# Side-chain swaps in a minibinder against a Ruminococcus AIG2-like protein

The target was a Ruminococcus gamma-glutamylcyclotransferase AIG2-like domain-containing protein, possibly just one domain of it: MSKKILYAAYGSNINLEQMAYRCPNSTVAGTAMLKGYELQFRHHATVEQNADAEVPVLLWELDSQDERFLDKYEGWPKYYRKESITLELNGESVEAMVYIMNGDRPLESPTAQYYDIIEQGYRENGLNTSYLETALAEAIQSENLEMNEEMQIGFDMIY

The starting binder had 64 residues: MTTEEKIAALQEKLAFFMKVRDENLEGLRSSGKGETYLKVAIAKYNQLIAKTKAEIAELKAKLQ

Structure prediction before any mutation:
């Protein structure tokens, strides 16, 4: 019988309608917190290690065909990489796969449409949208603050 | 950059932040879609506007 894995979604794949299309055989296993990571927007969602942070996730049970469909959607291995993480689900330690963006793309706000898809997913699964709002606010600040710092650094360092 | 050149660059940033903030406000008035996104963006750009105005004022004080 097909091997099944747990997949931790923190972005658009929290949205039940999106996942029903992408992974027709998948089922929800529950919600959890990915501790030691922070949610970020770099135009699309990703997570980055941060010991003081956490990210709500929706856990999906996938078969191998669903995983292949997700790999194509995520542009694995070029755009996102896979990592294995440990989460607590219903008081038990479980291993799950997570997609994490490759490279050093700058923080960048998403489109409103992409954000709304994720927010709908959060609401329909009872996840706290404050994590989304913080990530959006930080992306807006970072993409504008970095331009300020670059101008100051260039001025000071050159002269 | 001279202080005057720094002020001019910040004034350009201020104008850009105000333009984006105003575009988001217009989007909120004309459509219900993206309401929570637009509210977060407006609040953040208001913070950037306030910070930039304070930086300009500080630099202008140094010219006197």
């Amino acid at each position: 019988m097909s091997k099944k894995i747990l997949y931790a979604a923190y972005g658009s794949n929290i949205n039940l309608e999106q996942m029903a299309y992408r992974c027709p055989n998948s089922t929800v296993a529950g919600t959890a917190m990915l501790k030691g990571y922070e949610l970020q927007f770099r135009h699309h969602a990703t997570v980055e290690q941060n010991a003081d942070a956490e990210v709500p996730v929706l856990l999906w049970e996938l078969d191998s065909q669903d995983e292949r469909f997700l790999d194509k959607y995520e542009g694995w291995p070029k755009y996102y990489r896979k990592e294995s993480i440990t989460l607590e689900l219903n008081g038990e330690s479980v291993e799950a796969m997570v997609y994490i963006m490759n490279g050093d793309r700058p923080l960048e706000s998403p489109t409103a449409q992409y954000y709304d898809i994720i927010e709908q997913g959060y609401r329909e699964n009872g996840l706290n949208t404050s994590y989304l709002e913080t990530a959006l606010a930080e992306a807006i600040q970072s993409e504008n603050l970095e331009m300020n710092e670059e101008m100051q650094i260039g001025f000071d360092m050159i002269y | 950059m001279t202080t005057e050149e720094k002020i001019a660059a910040l004034q350009e940033k201020l104008a850009f932040f105000m333009k984006v903030r105003d575009e988001n406000l217009e989007g909120l008035r004309s459509s219900g879609k993206g309401e929570t996104y637009l509210k977060v963006a407006i609040a953040k750009y208001n913070q950037l506007i306030a910070k930039t105005k304070a930086e300009i004022a500080e630099l202008k004080a140094k010219l006197q």

The site was largely helical. The binder's second helix and preceding loop lay against target residues from Pro110 to Glu119 and Glu133 to Asn144, while its first helix reached target Asn144 and Asn148. All structures and binding effects here are computed and would need checking by experiment. Each round began from the working design, meaning the best so far, and was compared with it.

## Round 1: Ala41 to Leu

Swapping Ala41 to Leu gave a large predicted loss. This second-helix alanine had only grazed target Ile140, and the variant could not be placed reliably. Leucine may have needed more room than the gap offered.

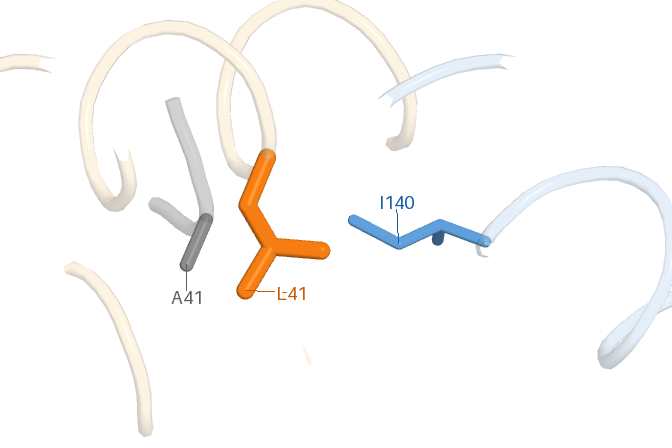
Binder Ala41 (gray) to Leu (orange), with target Ile140 (blue). Each close-up shows one of several predicted models, with close polar atoms joined by dashes; the text follows the consensus of the predictions, so the two can differ.

## Round 2: Lys44 to Leu

Lys44 to Leu ranked lower. From the second helix, lysine had rested against target Ala137, Ile140 and Gln141, hydrogen-bonding to the glutamine. Leucine changed both shape and polarity, and without a dependable pose the cause stayed open.

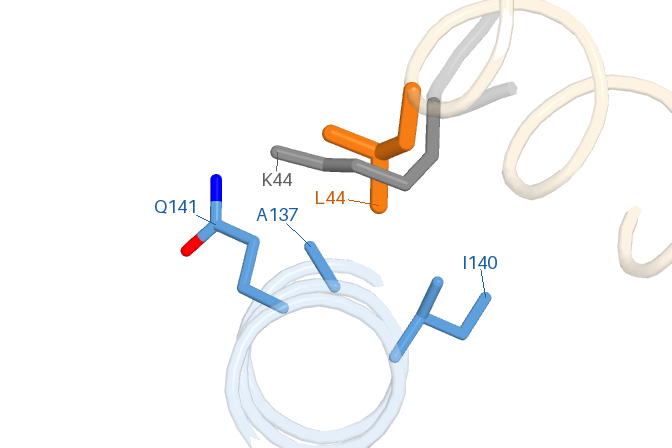
Lys44 to Leu beside target Ala137, Ile140 and Gln141.

## Round 3: Phe17 to Trp

Phe17 to Trp was predicted to be strongly deleterious. The first-helix phenylalanine had leaned on target Asn144. The larger indole perhaps fitted poorly there, though its placement was uncertain.

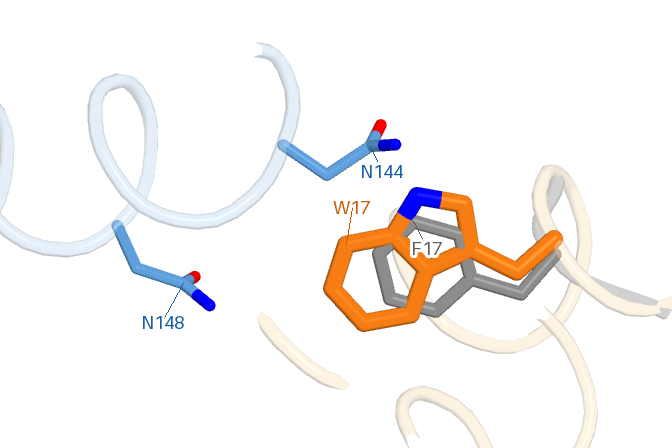
Phe17 to Trp, overlaid on the earlier pose, near target Asn144 and Asn148.

## Round 4: Tyr37 to Trp

The predicted effect of Tyr37 to Trp was strongly negative. This second-helix tyrosine had nestled among target Pro110, Thr111, Ala112, Tyr115 and Leu136, hydrogen-bonding to the Pro110 backbone. Tryptophan is bulkier and lacks the hydroxyl, which may explain why no convincing complex emerged.

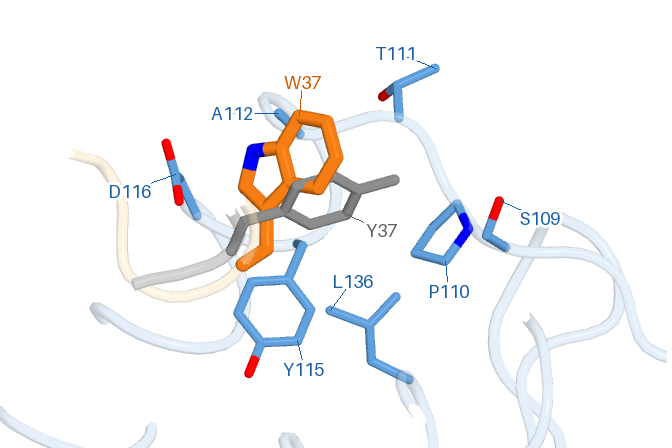
Tyr37 to Trp on the earlier pose, among target Pro110, Tyr115 and Leu136.

## Round 5: Ala9, Lys13, Tyr37 and Lys51

Together, Ala9 to Thr, Lys13 to Gly, Tyr37 to Val and Lys51 to Glu ranked far lower, with no trustworthy pose. Binder Ala9 and Lys51 had lacked steady contacts, whereas Lys13 had met target Asn148. Losing the tyrosine ring or loosening the first helix with glycine could each have hurt.

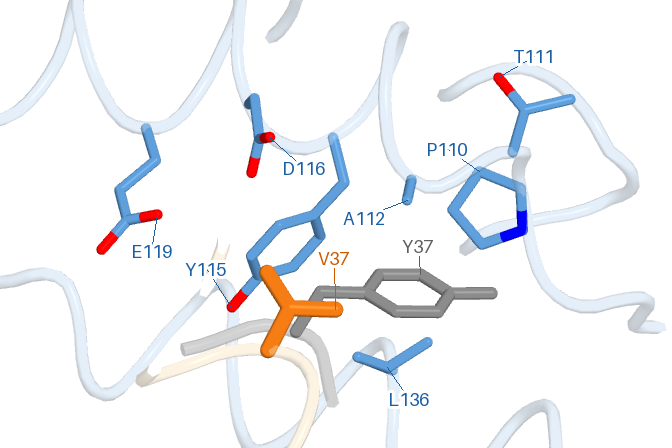
Tyr37 to Val on the earlier pose, facing target Pro110, Tyr115 and Leu136.

## Round 6: Lys13, Lys33, Gly34 and Leu48

Lys13 to Ala, Lys33 to Tyr, Gly34 to Tyr and Leu48 to Arg made binding much less likely, by the model. In the binder's loop, Lys33 had brushed target Asp116 and the Gly34 backbone had hydrogen-bonded to it. Binder Leu48 had touched target Asn144. Adjacent tyrosines might have crowded the loop, but the pose was unresolved and no swap was isolated.

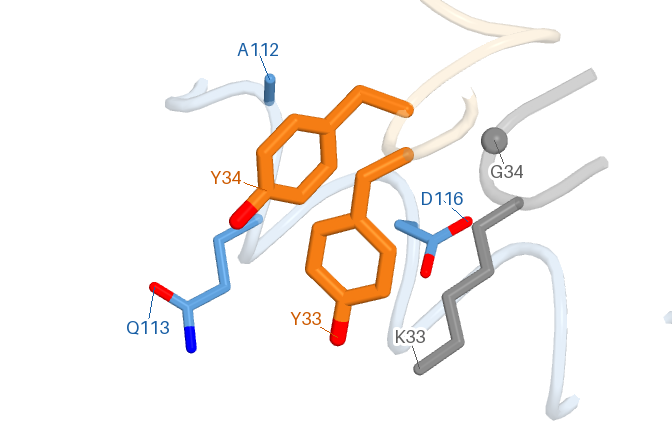
Gly34 to Tyr and Lys33 to Tyr near target Ala112, Gln113 and Asp116.

## Round 7: Val40 to Trp

Val40 to Trp was predicted to be neutral and was not kept. The second-helix valine had contacted target Glu133, Leu136 and Ala137. Tryptophan met target Ala112, Tyr115, Asp116 and Leu136, hydrogen-bonding to Asp116. The binder sat differently, suggesting that it accommodated the ring by moving.

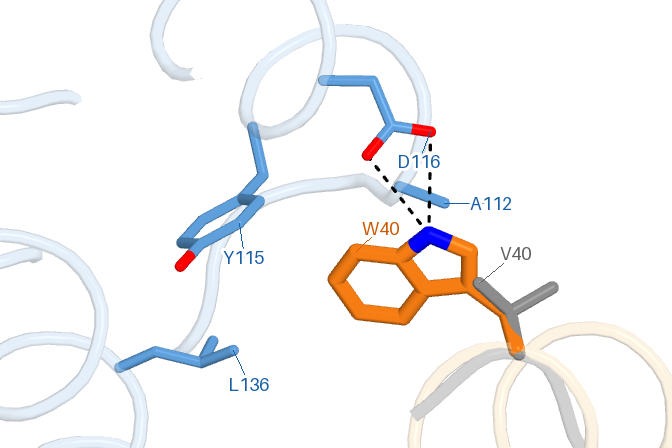
Val40 to Trp, with the old binder laid onto the new pose, near target Tyr115, Asp116 and Leu136.

## Round 8: Val40 to Leu

Val40 to Leu brought a large predicted loss. No reliable arrangement replaced valine's fit against the target helix. Since tryptophan had been tolerated, size alone was no explanation; leucine perhaps suited neither pose.

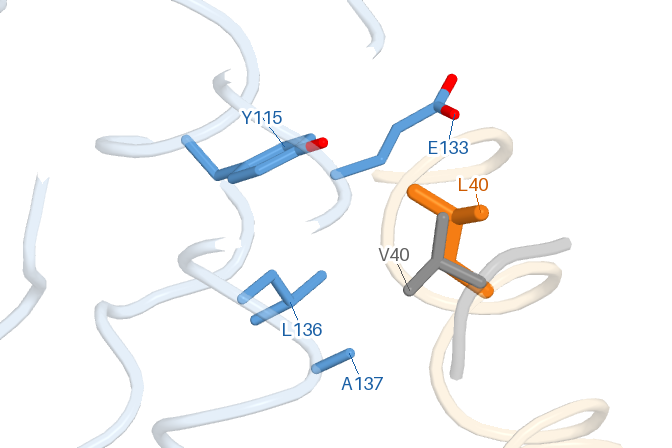
Val40 to Leu beside target Glu133, Leu136 and Ala137.

## Round 9: Lys51 to Met

Lys51 to Met left the ranking about level and was set aside. Neither side chain steadily engaged the target from this second-helix position, so its charge apparently mattered little.

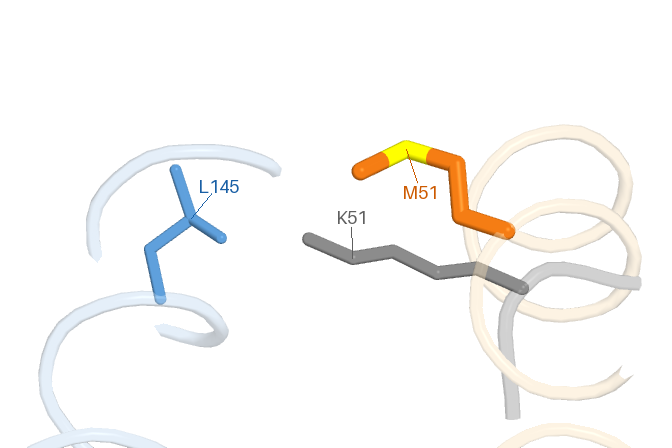
Lys51 to Met, shown with target Leu145.

## Round 10: Met1, Lys6, Gly34 and Tyr45

Combining Met1 to Leu, Lys6 to Trp, Gly34 to Arg and Tyr45 to Asn had a strongly negative predicted effect. Binder Met1 had touched target Phe155, while binder Lys6 had no steady partner. Binder Tyr45 had covered target Ile140 and hydrogen-bonded to Asn144. Removing that ring was one plausible cause among several, with no credible pose to decide.

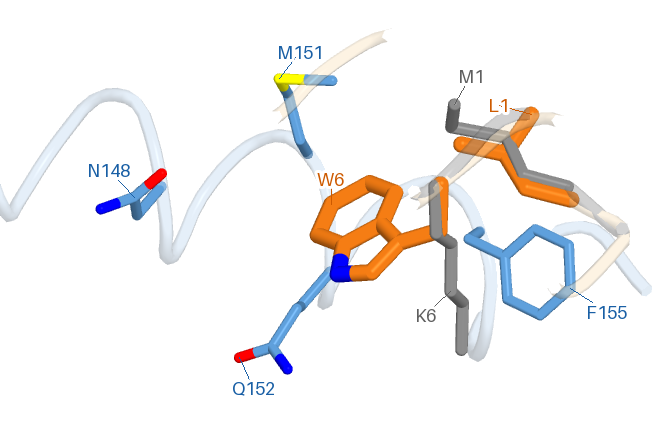
Lys6 to Trp and Met1 to Leu on the earlier pose, near target Met151, Gln152 and Phe155.

## Round 11: Leu10 to Glu

With Leu10 to Glu, the design ranked lower. The first-helix leucine had no persistent target contact and the variant's position was uncertain, so contacts did not explain this. A charge might have disturbed the binder's own packing.

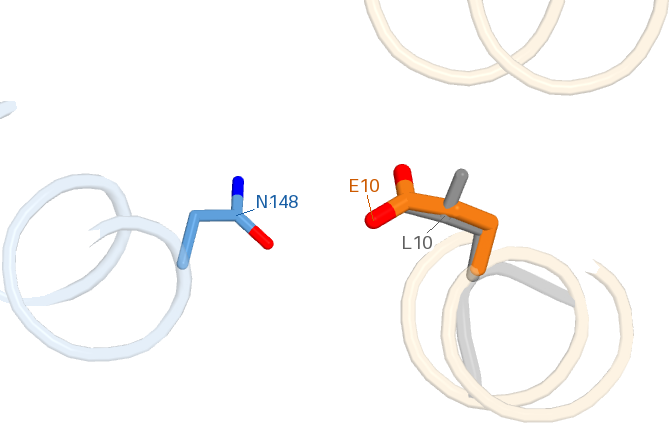
Leu10 to Glu on the earlier pose, with target Asn148.

## Round 12: Leu10, Thr36, Tyr37 and Leu48

Leu10 to Thr, Thr36 to Tyr, Tyr37 to Glu and Leu48 to Met were jointly predicted to be highly deleterious. Binder Thr36 had hydrogen-bonded to target Glu119. Replacing it, while trading the neighboring ring for a carboxylate near an acidic surface, may have contributed, although the complex was poorly defined.

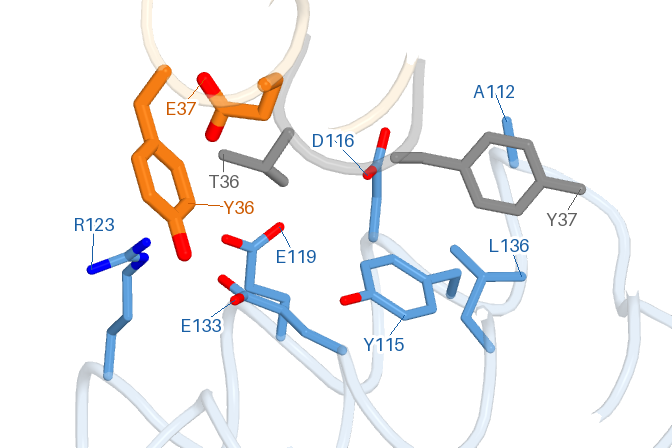
Thr36 to Tyr and Tyr37 to Glu on the earlier pose, near target Tyr115, Asp116 and Glu119.

## Round 13: Phe17 to His

Phe17 to His produced a predicted loss. The smaller, more polar ring may have matched phenylalanine's contact with target Asn144 poorly, but there was no firm pose to check.

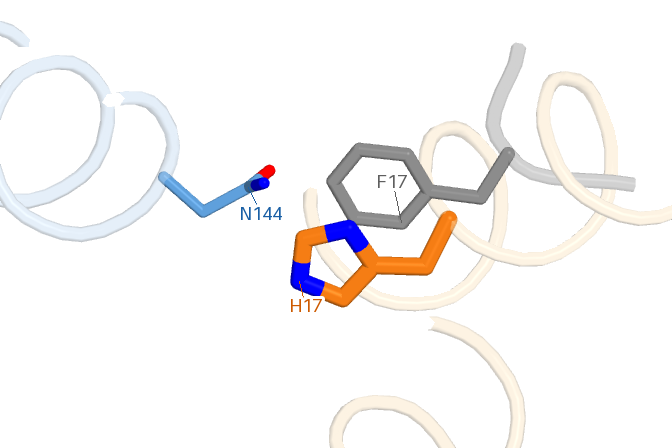
Phe17 to His next to target Asn144.

## Round 14: Ala9, Lys33, Tyr37 and Tyr45

Ala9 to Lys, Lys33 to Glu, Tyr37 to Ser and Tyr45 to Glu ranked lower, so the starting sequence remained the working design. The variant, which had no settled placement, lacked the rings that had met target Pro110 and Ile140. Repulsion between binder Glu33 and target Asp116 was another possible cost.

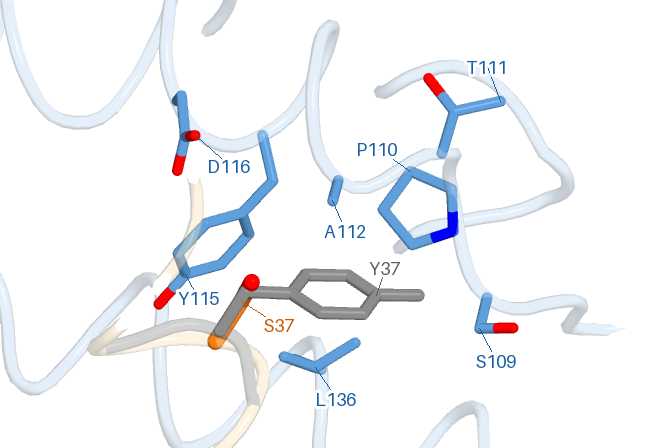
Tyr37 to Ser on the earlier pose, opposite target Pro110, Tyr115 and Leu136.

## Round 15: Gly34 to His

Swapping Gly34 to His gave a large predicted gain and became the working design. Glycine had offered target Asp116 only a backbone hydrogen bond. Histidine also hydrogen-bonded to Asp116, while resting against it and target Ala112. A polar ring probably suited this spot by adding contact surface compatible with the carboxylate.

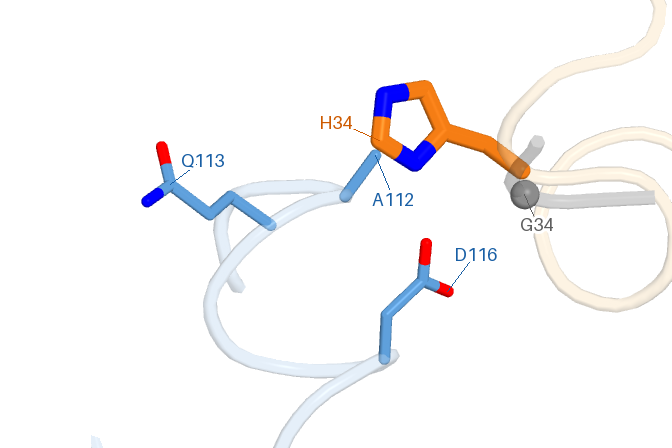
Gly34 to His beside target Ala112, Gln113 and Asp116.

## Round 16: Glu58 to Arg

The predicted effect of Glu58 to Arg was neutral, and the working design stood. Late in the second helix, neither residue held a steady target contact, consistent with the charge reversal mattering little.

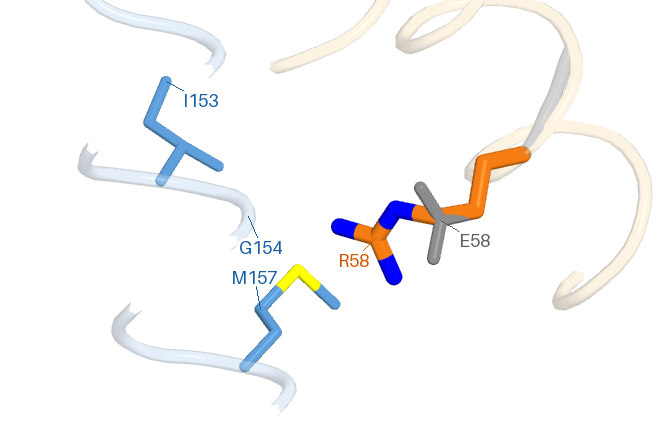
Glu58 to Arg, with the old binder laid onto the new pose, near target Ile153, Gly154 and Met157.

## Round 17: Tyr45 to Ile

Tyr45 to Ile made binding less likely, by the model, and was dropped. Tyrosine had lain against target Ile140 and hydrogen-bonded to Asn144, whereas isoleucine only skimmed both. It presumably lacked the reach to bridge from the second helix.

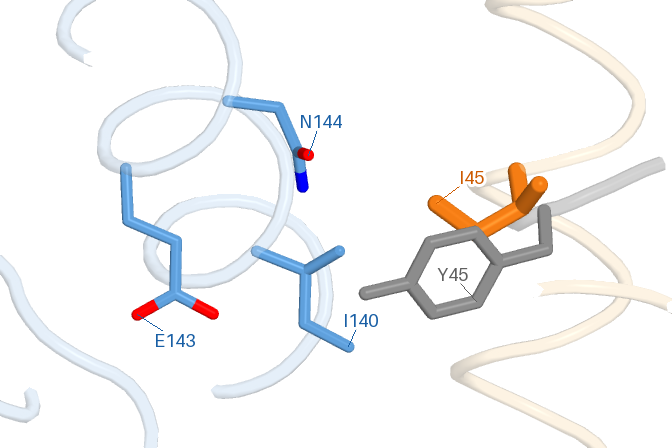
Tyr45 to Ile facing target Ile140, Glu143 and Asn144.

## Round 18: Lys44 to Val

Lys44 to Val was predicted to be beneficial and was carried forward. Valine retained contact with target Ala137, Ile140 and Gln141 without lysine's hydrogen bond, so that bond appeared dispensable. Given leucine's earlier loss, compact shape may have mattered more than hydrophobicity alone, although leucine was tested before the binder had His34.

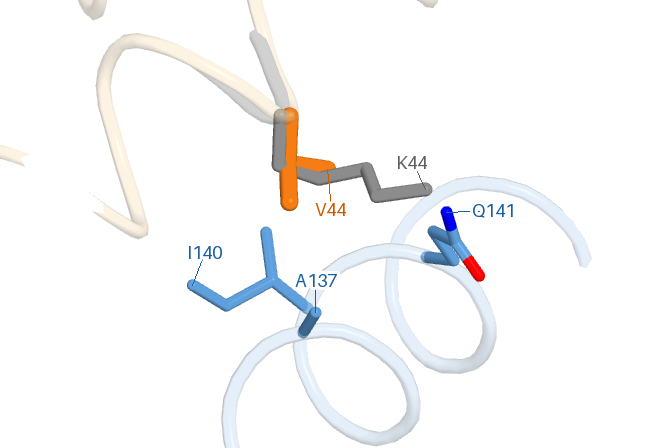
Lys44 to Val beside target Ala137, Ile140 and Gln141.

## Round 19: Lys13, Phe17, Glu55 and Glu58

Together, Lys13 to Arg, Phe17 to Asn, Glu55 to Ala and Glu58 to Arg ranked higher, and all were kept. Binder Lys13 had by then only grazed target Asn148; arginine hydrogen-bonded to it and lay along target Met147, Met151 and Ile153. Binder Asn17 replaced ring contact with a hydrogen bond to target Asn144. Neither glutamate had steadily engaged the target, but binder Ala55 brushed target Met157 and Ile158, and binder Arg58 hydrogen-bonded to their backbone.

Elsewhere, binder Met1, Lys6 and Ala9 gained contacts with target Gln152, Met157 and Ile153, respectively, while binder Tyr45 lost its hold on target Asn144. Arginine's reach and hydrogen-bond donors plausibly helped engage the target's C-terminal stretch. Still, no single swap could be credited, and Glu58 to Arg alone had been neutral.

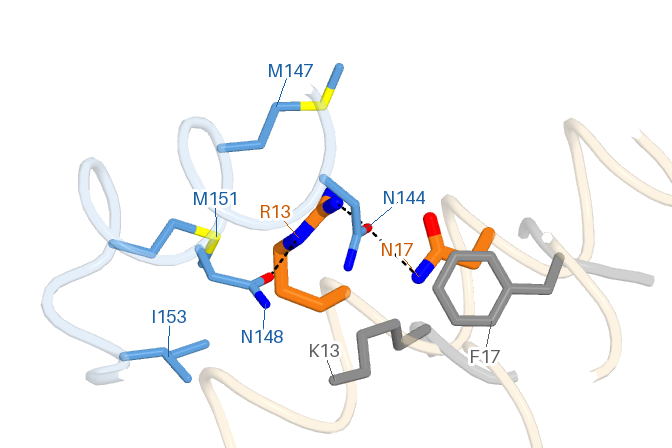
Lys13 to Arg and Phe17 to Asn among target Asn144, Met147, Asn148, Met151 and Ile153.

## What this target wants from a binder

Round 19 gave the best design overall, ranked far above the start: MTTEEKIAALQERLAFNMKVRDENLEGLRSSGKHETYLKVAIAVYNQLIAKTKAAIARLKAKLQ

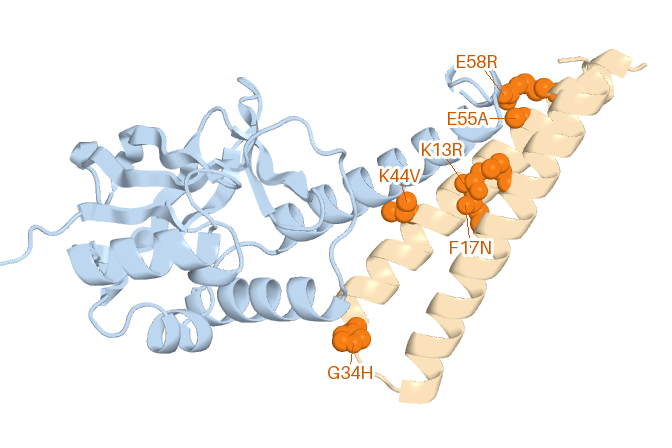
The final complex, with the target pale blue, the binder pale orange and side chains changed from the start as orange spheres.

The predictions favor histidine at binder position 34 against target Ala112 and Asp116, the clearest single gain. Nearby, they favor keeping binder Tyr37, which combined broad ring contact with a hydrogen bond to the target backbone. Binder Thr36 retained its bond to target Glu119, though it was never tested alone.

Against the nonpolar patch of target Leu136, Ala137 and Ile140, they favor compact binder residues (Val40, Ala41 and Val44) alongside the longer Tyr45. Toward the target's C-terminus, they favor binder Arg13, Asn17, Ala55 and Arg58 as a set, with Leu10 kept nonpolar where it ultimately met target Ile153, Met157 and Ile158.

On the binder, the predictions argue against leucine at 40, 41 or 44, tryptophan or histidine at 17, glutamate at 10, and replacing either interface tyrosine. Matching the local shape appeared to matter more than adding hydrophobic bulk.